# Minibinder swaps against 3-oxoacyl-[acyl-carrier protein] reductase

Target, 3-oxoacyl-[acyl-carrier protein] reductase from leotiomyceta (possibly one domain): MASLEGKVIAVTGAASGIGRAVARECASRNARLALADVQRKQLEEFAKELESEGTEVTATVVDVSDSDSVDRWIGATIDHYGRLDGAANIAGIEGDEKVFLITTRSL

Starting binder: GPPPPRISLFPYDPKTGRELGKRPGFPDFIILAEADPERVGRNLVLYLEFLLEQLAKDGPVEPVPYEFKPDMPEEEARRELAELRRELEERRRR

All structures and outcomes here are computed predictions, with nothing measured in a lab.

## Trial 1: Pro4 to Leu, Pro5 to Val, Phe10 to Ile, Ile30 to Glu

In predicted binding, these swaps make the binder far superior to the starting design, and the variant becomes the current lead. Neither proline holds a steady target contact, whereas Leu4 forms a backbone hydrogen bond with target Ile93 and Val5 rests against target Ile18. The pose shifts, binder Arg6 pairs its backbone with target Ala91, and both Arg6 and Glu30 meet target Ile93. Position 10 keeps its backbone bond to target Ala87.

Proline lacks an amide hydrogen, so removing it plausibly extends strand pairing, though no swap is tested alone.

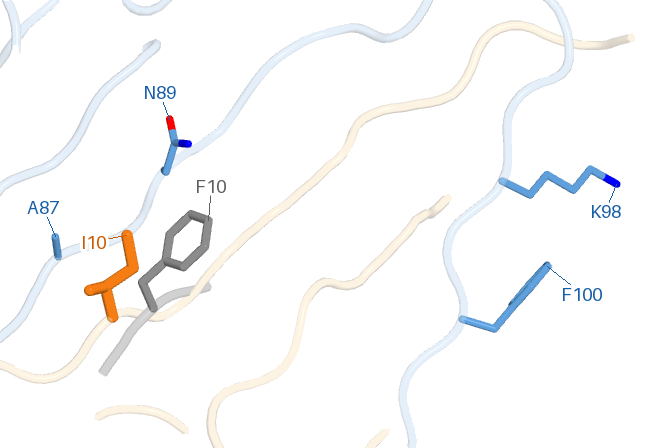
Phe10 to Ile near target Ala87 and Asn89, with the old side chain gray, the new one orange and target residues blue. Only one of the repeated predictions is pictured each time, with dashes for its possible hydrogen bonds; the text follows the consensus of the predictions, so the two can differ.

## Trial 2: Leu4 to Tyr, Gly41 to Trp

Per the model, this pair probably lowers affinity sharply. Tyr4 keeps the backbone bond and adds packing against target Ile93 and Phe100. Binder Gly41 only grazes the target helix, while Trp41 presses on target Ile18 and Ala21. The pose shifts, and binder Ile31 and Pro37 lose target Ile18, suggesting that the bulky ring wedges the surfaces apart.

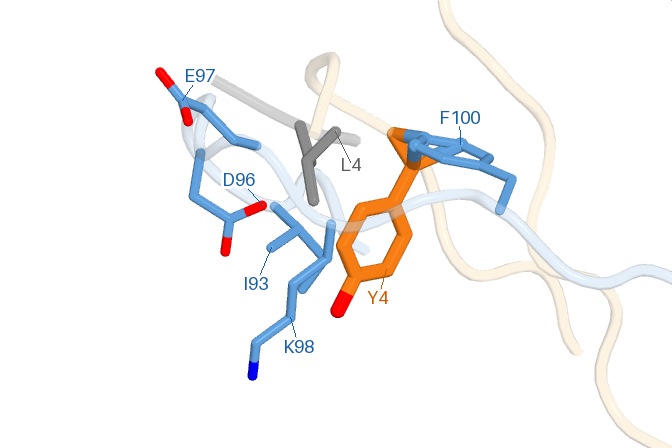
Leu4 to Tyr beside target Ile93 and Phe100.

## Trial 3: Tyr12 to His, Leu48 to Ala

The predicted affinity of this variant comes out behind the current lead. His12 retains the tyrosine's contacts and adds target Thr104, and binder Pro14 gains a backbone bond to target Leu84. Ala48, however, cannot reach target Ile9 as leucine does, and that lost hydrophobic contact may outweigh the gains.

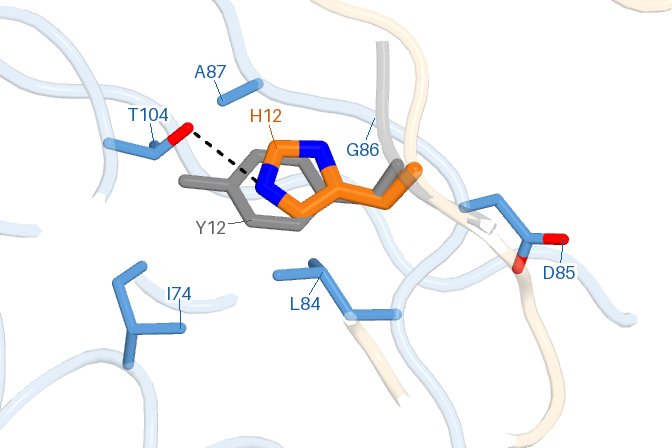
Tyr12 to His among target Leu84, Asp85, Gly86 and Thr104.

## Trial 4: Val5 to Ala, Arg6 to Pro, Ile10 to Val, Glu30 to Asp

These swaps are expected to make the binder inferior to the current lead. Ala5 gives up target Ile18, and Asp30 gives up target Ile93. Pro6 touches target Ala91 and Leu101 but lacks arginine's backbone bond to Ala91. In the shifted pose, binder Leu4 also loses its bond to target Ile93, so the strand pairing appears to fray.

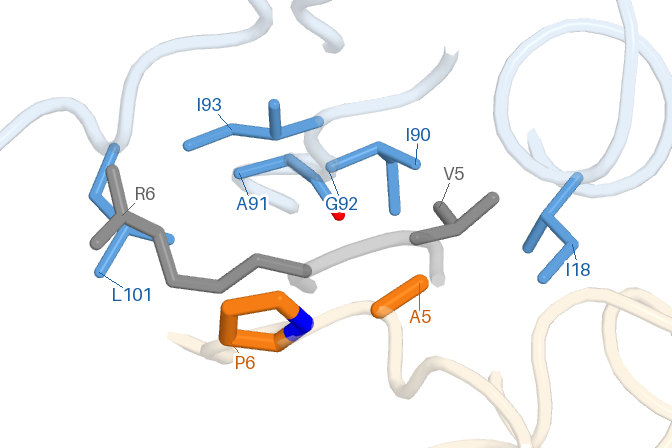
Arg6 to Pro and Val5 to Ala, with target Ile18, Ala91 and Ile93.

## Trial 5: Ile7 to Lys, Pro24 to Tyr, Pro37 to Phe, Tyr47 to Lys

The model suggests that this set reduces affinity. Binder Ile7 lies against the hydrophobic target residues Ile18 and Ile90, while Lys7 instead hydrogen-bonds to the target backbone at Ile90, Gly92 and Ile93. Tyr24 and Lys47 pick up target Phe100, and Phe37 keeps proline's contacts. The pose shifts, stripping binder Leu4 and Arg6 of their backbone bonds and Val5 of its packing, which the new contacts apparently cannot repay.

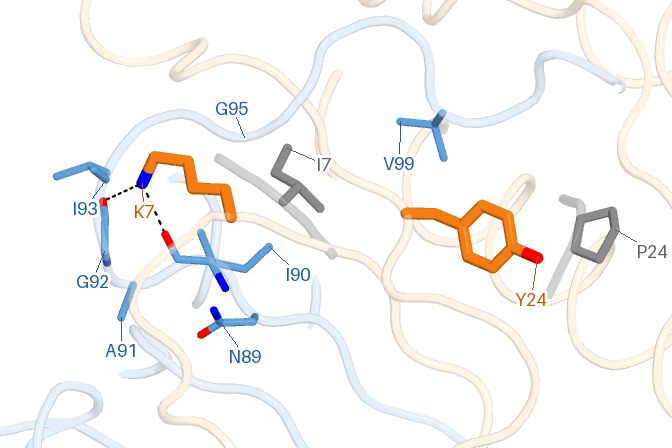
Ile7 to Lys and Pro24 to Tyr, with target Ile90, Gly92 and Ile93.

## Trial 6: Leu9 to Lys, Asp28 to Ser, Phe29 to Lys, Val64 to Ala

Set against the current lead, this variant falls behind in computed affinity. Of the replaced residues, only Leu9 has a steady partner, target Ala88. Lys9 loses it, Lys29 finds target Glu94, and the binder adopts a different pose. A charge at a hydrophobic strand position is a likely cause, though it is not isolated.

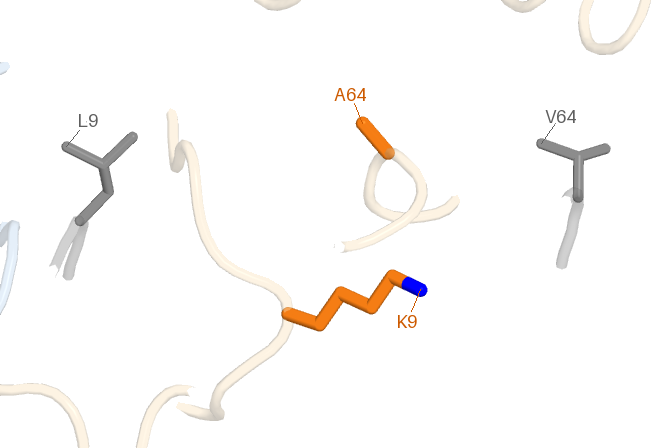
Leu9 to Lys and Val64 to Ala, with the old binder overlaid on the new pose and no target residue near enough to draw.

## Trial 7: Glu19 to Pro, Leu55 to Ala

In modelled binding, this pair makes the binder superior to the current lead, and both swaps carry forward. Neither old residue contacts the target steadily, nor does Ala55, and Pro19 only brushes target Arg105 and Ser106. Binder Glu49 leaves target Ala2 and Ser3 and settles against target Arg29. These small changes do not clearly explain the gain.

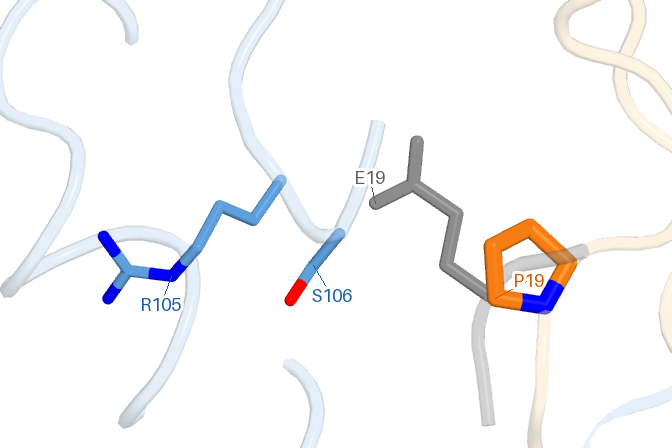
Glu19 to Pro near target Arg105 and Ser106.

## Trial 8: Ile7 to Leu, Ile10 to Thr, Leu46 to Ala, Leu52 to Val

Per the model, these swaps probably leave affinity about the same, and they are not kept. Leu7 still meets target Ile90, Val52 still meets target Lys7 and Asp85, and position 46 stays marginal. Thr10 loses packing against target Ala87 and Leu107 but preserves the backbone bond, which may be what matters most there.

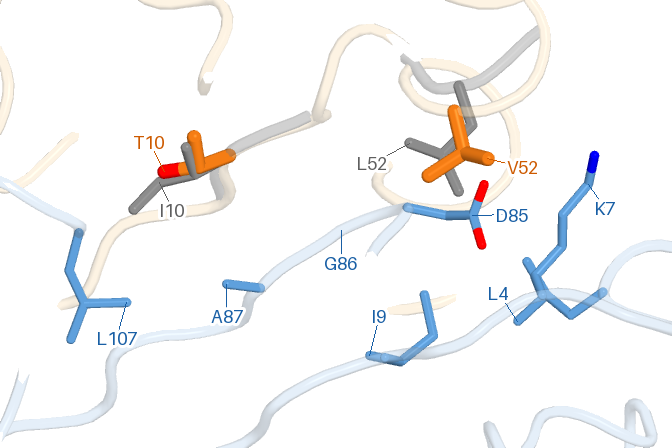
Ile10 to Thr and Leu52 to Val, with target Lys7, Asp85, Ala87 and Leu107.

## Trial 9: Leu44 to Lys, Glu53 to Lys

The predicted affinity of this variant comes out far behind. In the current lead, Leu44 sits against target Val22, while Glu53 has no steady partner. The variant cannot be placed reliably on the target, so its contacts are unknown. Burying a charge at position 44 is a plausible cause, although the charge reversal at 53 may contribute.

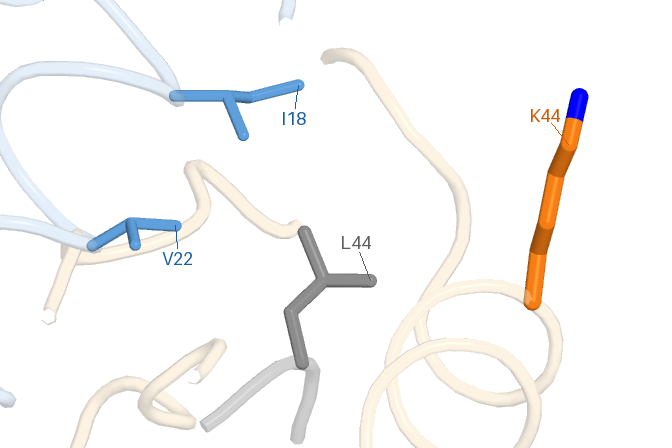
Leu44 to Lys, with the variant overlaid on the earlier pose beside target Ile18 and Val22.

## Trial 10: Val5 to Pro, Tyr12 to Phe

For binding the target, this pair is predicted to be inferior to the current lead. Pro5 loses target Ile18, and its binder neighbours Leu4 and Arg6 lose their backbone bonds, again suggesting that proline disrupts this strand. Phe12 keeps most of tyrosine's contacts but has no hydroxyl to bond with the backbone of target Ser106. Either swap could be responsible.

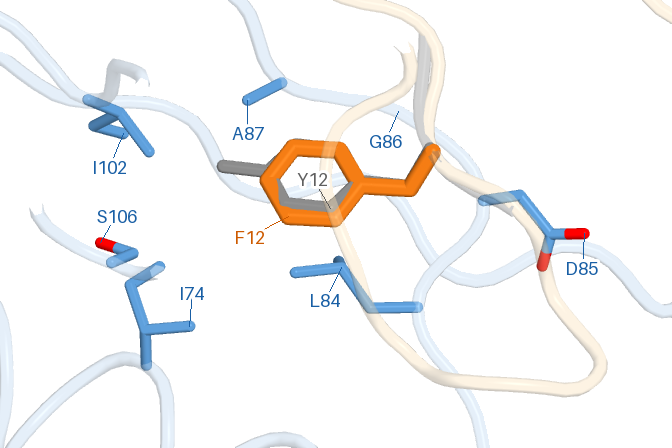
Tyr12 to Phe among target Leu84, Asp85 and Ser106.

## Trial 11: Leu48 to Ala, Leu52 to Met

According to the model, these swaps probably weaken binding. Ala48 again loses target Ile9, while Met52 keeps target Lys7 but lets go of target Asp85. Both Ala48 variants fare worse, which points to a need for hydrophobic reach here, although each carries another swap.

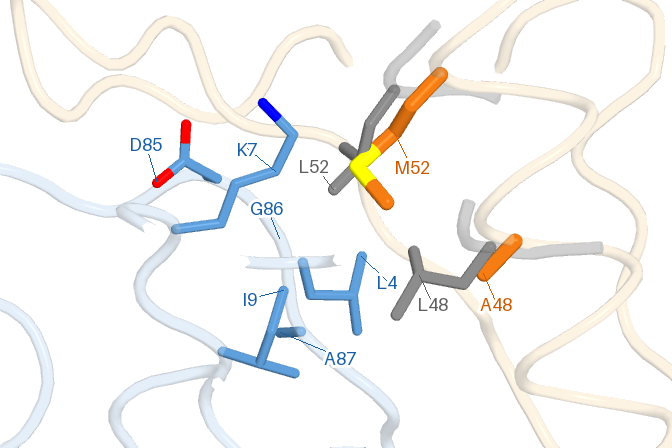
Leu52 to Met and Leu48 to Ala, with target Lys7, Ile9 and Asp85.

## Trial 12: Val5 to Leu, Leu9 to Lys, Ile10 to Leu, Pro11 to Arg

This variant's computed affinity trails the current lead by a wide margin. The binder takes a different pose, with position 5 moving from target Ile18 to Leu84. Lys9 loses target Ala88, Leu10 loses the backbone bond to target Ala87, and Arg11 finds no steady partner. As in trial 6, lysine at position 9 may be dislodging the strand.

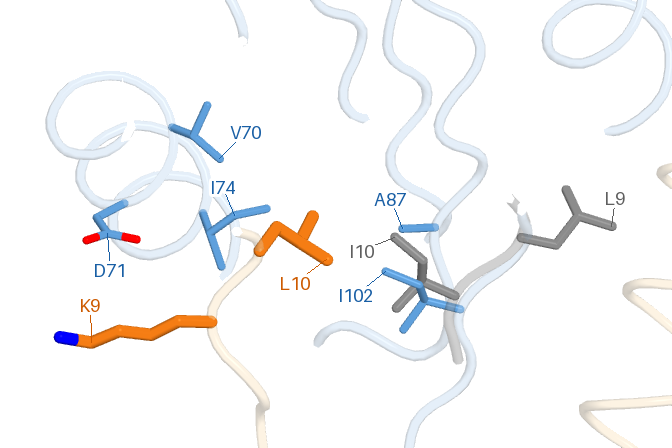
Ile10 to Leu and Leu9 to Lys, with the old binder overlaid on the new pose near target Val70, Ala87 and Ile102.

## Trial 13: Arg42 to Ile, Leu44 to Phe

In predicted binding, this pair leaves the binder far inferior to the current lead. Ile42 still touches target Glu25, and Phe44 keeps target Val22 while adding target Ala88, so the contacts do not explain the drop. The rigid ring may fit poorly, or losing a positive charge beside the target glutamate may matter.

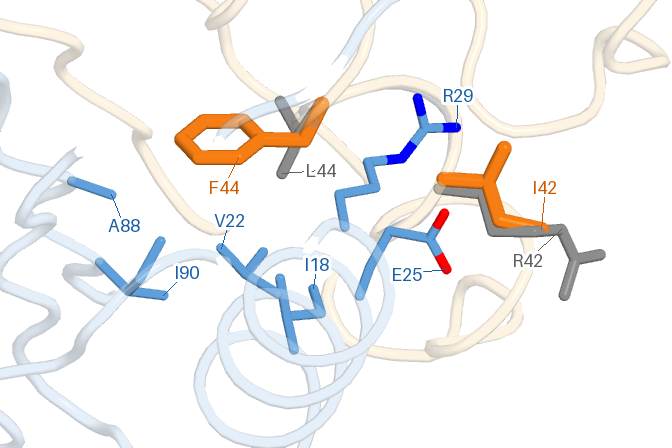
Leu44 to Phe and Arg42 to Ile, with target Val22, Glu25 and Ala88.

## Trial 14: Tyr66 to Thr, Arg94 to Gln

Per the model, these swaps probably boost affinity, and both join the current lead. Neither binder position has a steady target contact before or after. Any benefit is presumably indirect, and the contacts offer no explanation.

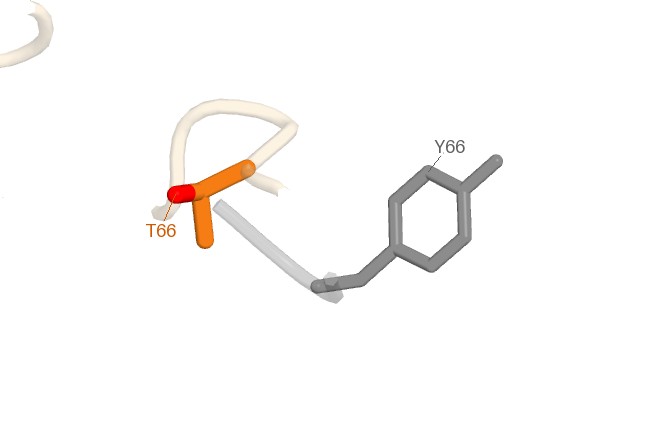
Tyr66 to Thr, with the old binder overlaid on the new pose and no target residue within drawing range.

## Trial 15: Ile7 to Phe, Leu9 to Tyr, Arg42 to Ala, Leu52 to Gln

The predicted affinity of this variant comes out about even, so the current lead stays. Phe7 and Tyr9 retain target Ile90 and Ala88, respectively, and cover more of that strand, while binder Ile10 and Tyr12 lose some packing. Gln52 trades packing against target Asp85 for a hydrogen bond to its backbone. Ala42 scarcely reaches target Glu25, hinting that Arg42 is dispensable and that Phe44 is the likelier problem in trial 13.

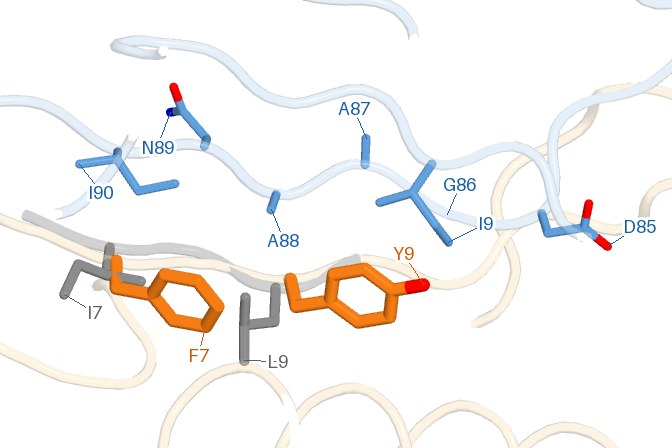
Leu9 to Tyr and Ile7 to Phe along target Gly86, Ala87, Ala88 and Ile90.

## Trial 16: Val5 to Ile, Gly25 to His

In modelled binding, this pair puts the binder on par with the current lead and is not adopted. Ile5 meets target Ile18 just as valine does, consistent with both being branched, hydrophobic residues suited to strands. His25 loses only glycine's glancing contact with target Thr103.

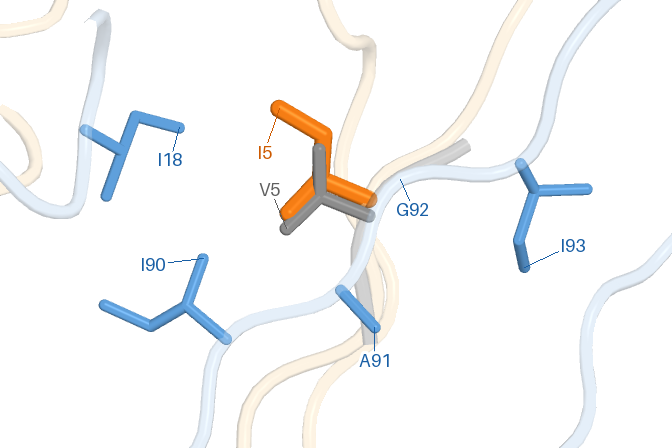
Val5 to Ile beside target Ile18 and Ile90.

## Trial 17: Leu4 to Val, Gly41 to Trp

The model predicts that these swaps greatly lower affinity. Leu4 only skims the target in the current lead, whereas Val4 gains packing and a backbone bond with target Ile93. Trp41 presses against target Ala21, Val22 and Glu25, which glycine merely grazes, and binder Pro37 loses target Gly17 and Ile18. The same loss appears in trial 2, strengthening the inference that tryptophan is too large here.

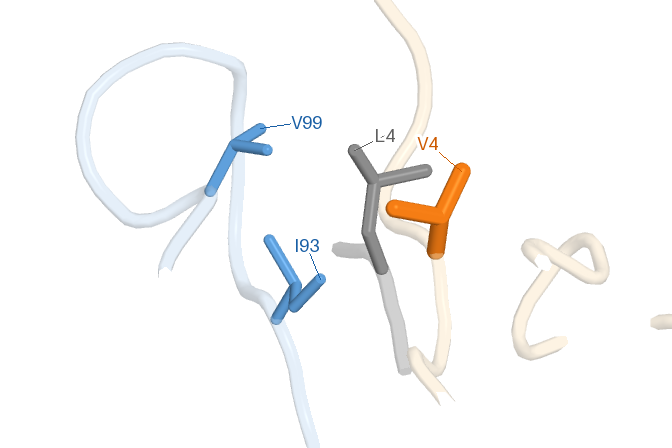
Leu4 to Val near target Ile93 and Val99.

## Trial 18: Asp13 to Thr, Pro14 to Ala, Pro24 to Arg, Glu49 to Asn

Set against the current lead, this variant comes out roughly level in computed affinity and is not kept. Positions 13 and 24 remain peripheral. Ala14 retains target Arg83 and adds a backbone bond to target Leu84. Asn49 loses glutamate's salt bridge with target Arg29 and hydrogen bond to target Ser3, so those contacts may be minor or offset by the new bond.

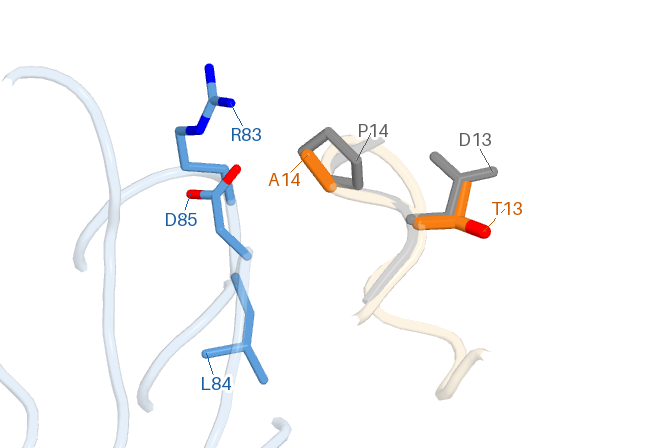
Pro14 to Ala and Asp13 to Thr, with target Arg83, Leu84 and Asp85.

## The resulting design and what the predictions favor

The best design overall comes from trial 14 and combines the swaps of trials 1, 7 and 14. It is predicted to bind far better than the starting binder, with a confidently modelled interface.

Final binder: GPPLVRISLIPYDPKTGRPLGKRPGFPDFEILAEADPERVGRNLVLYLEFLLEQAAKDGPVEPVPTEFKPDMPEEEARRELAELRRELEERRRQ

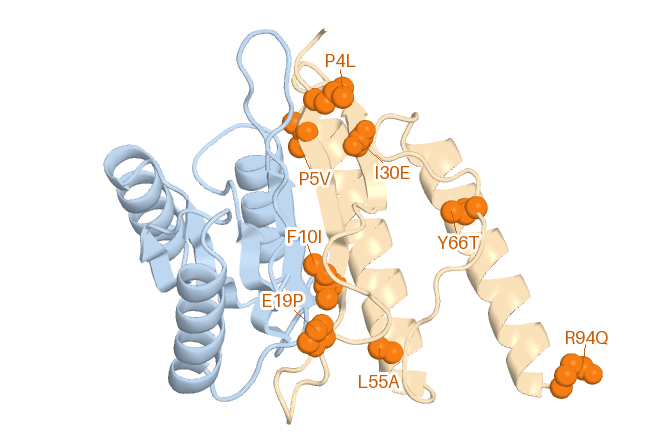
The final complex, with the target pale blue, the binder pale orange and side chains that differ from the start as orange spheres.

The predictions favor a binder strand that pairs with the target's, through backbone bonds from binder Arg6, Ser8, Ile10 and the adjoining Tyr12 to target Ala91, Asn89, Ala87 and Asp85. Valine or isoleucine at binder position 5 suits target Ile18. Aliphatic or aromatic side chains at positions 7 and 9 suit target Ile90 and Ala88, and tyrosine at 12 supplies both packing and a hydroxyl bond.

On the binder helix, they favor Pro37 and Val40 against target Ile18, glycine at 41, leucine at 44 against target Val22, Val45 against the target helix, and leucine at 48 reaching target Ile9. Positions 42, 49 and 52 appear more tolerant.

With the caution that every swap comes in combination, the predictions disfavor proline at binder positions 5 or 6, lysine at 7, 9 or 44, tryptophan at 41, phenylalanine at 44 and alanine at 48. Added contacts do not appear to help when they cost the strand pairing or the close fit between the helices.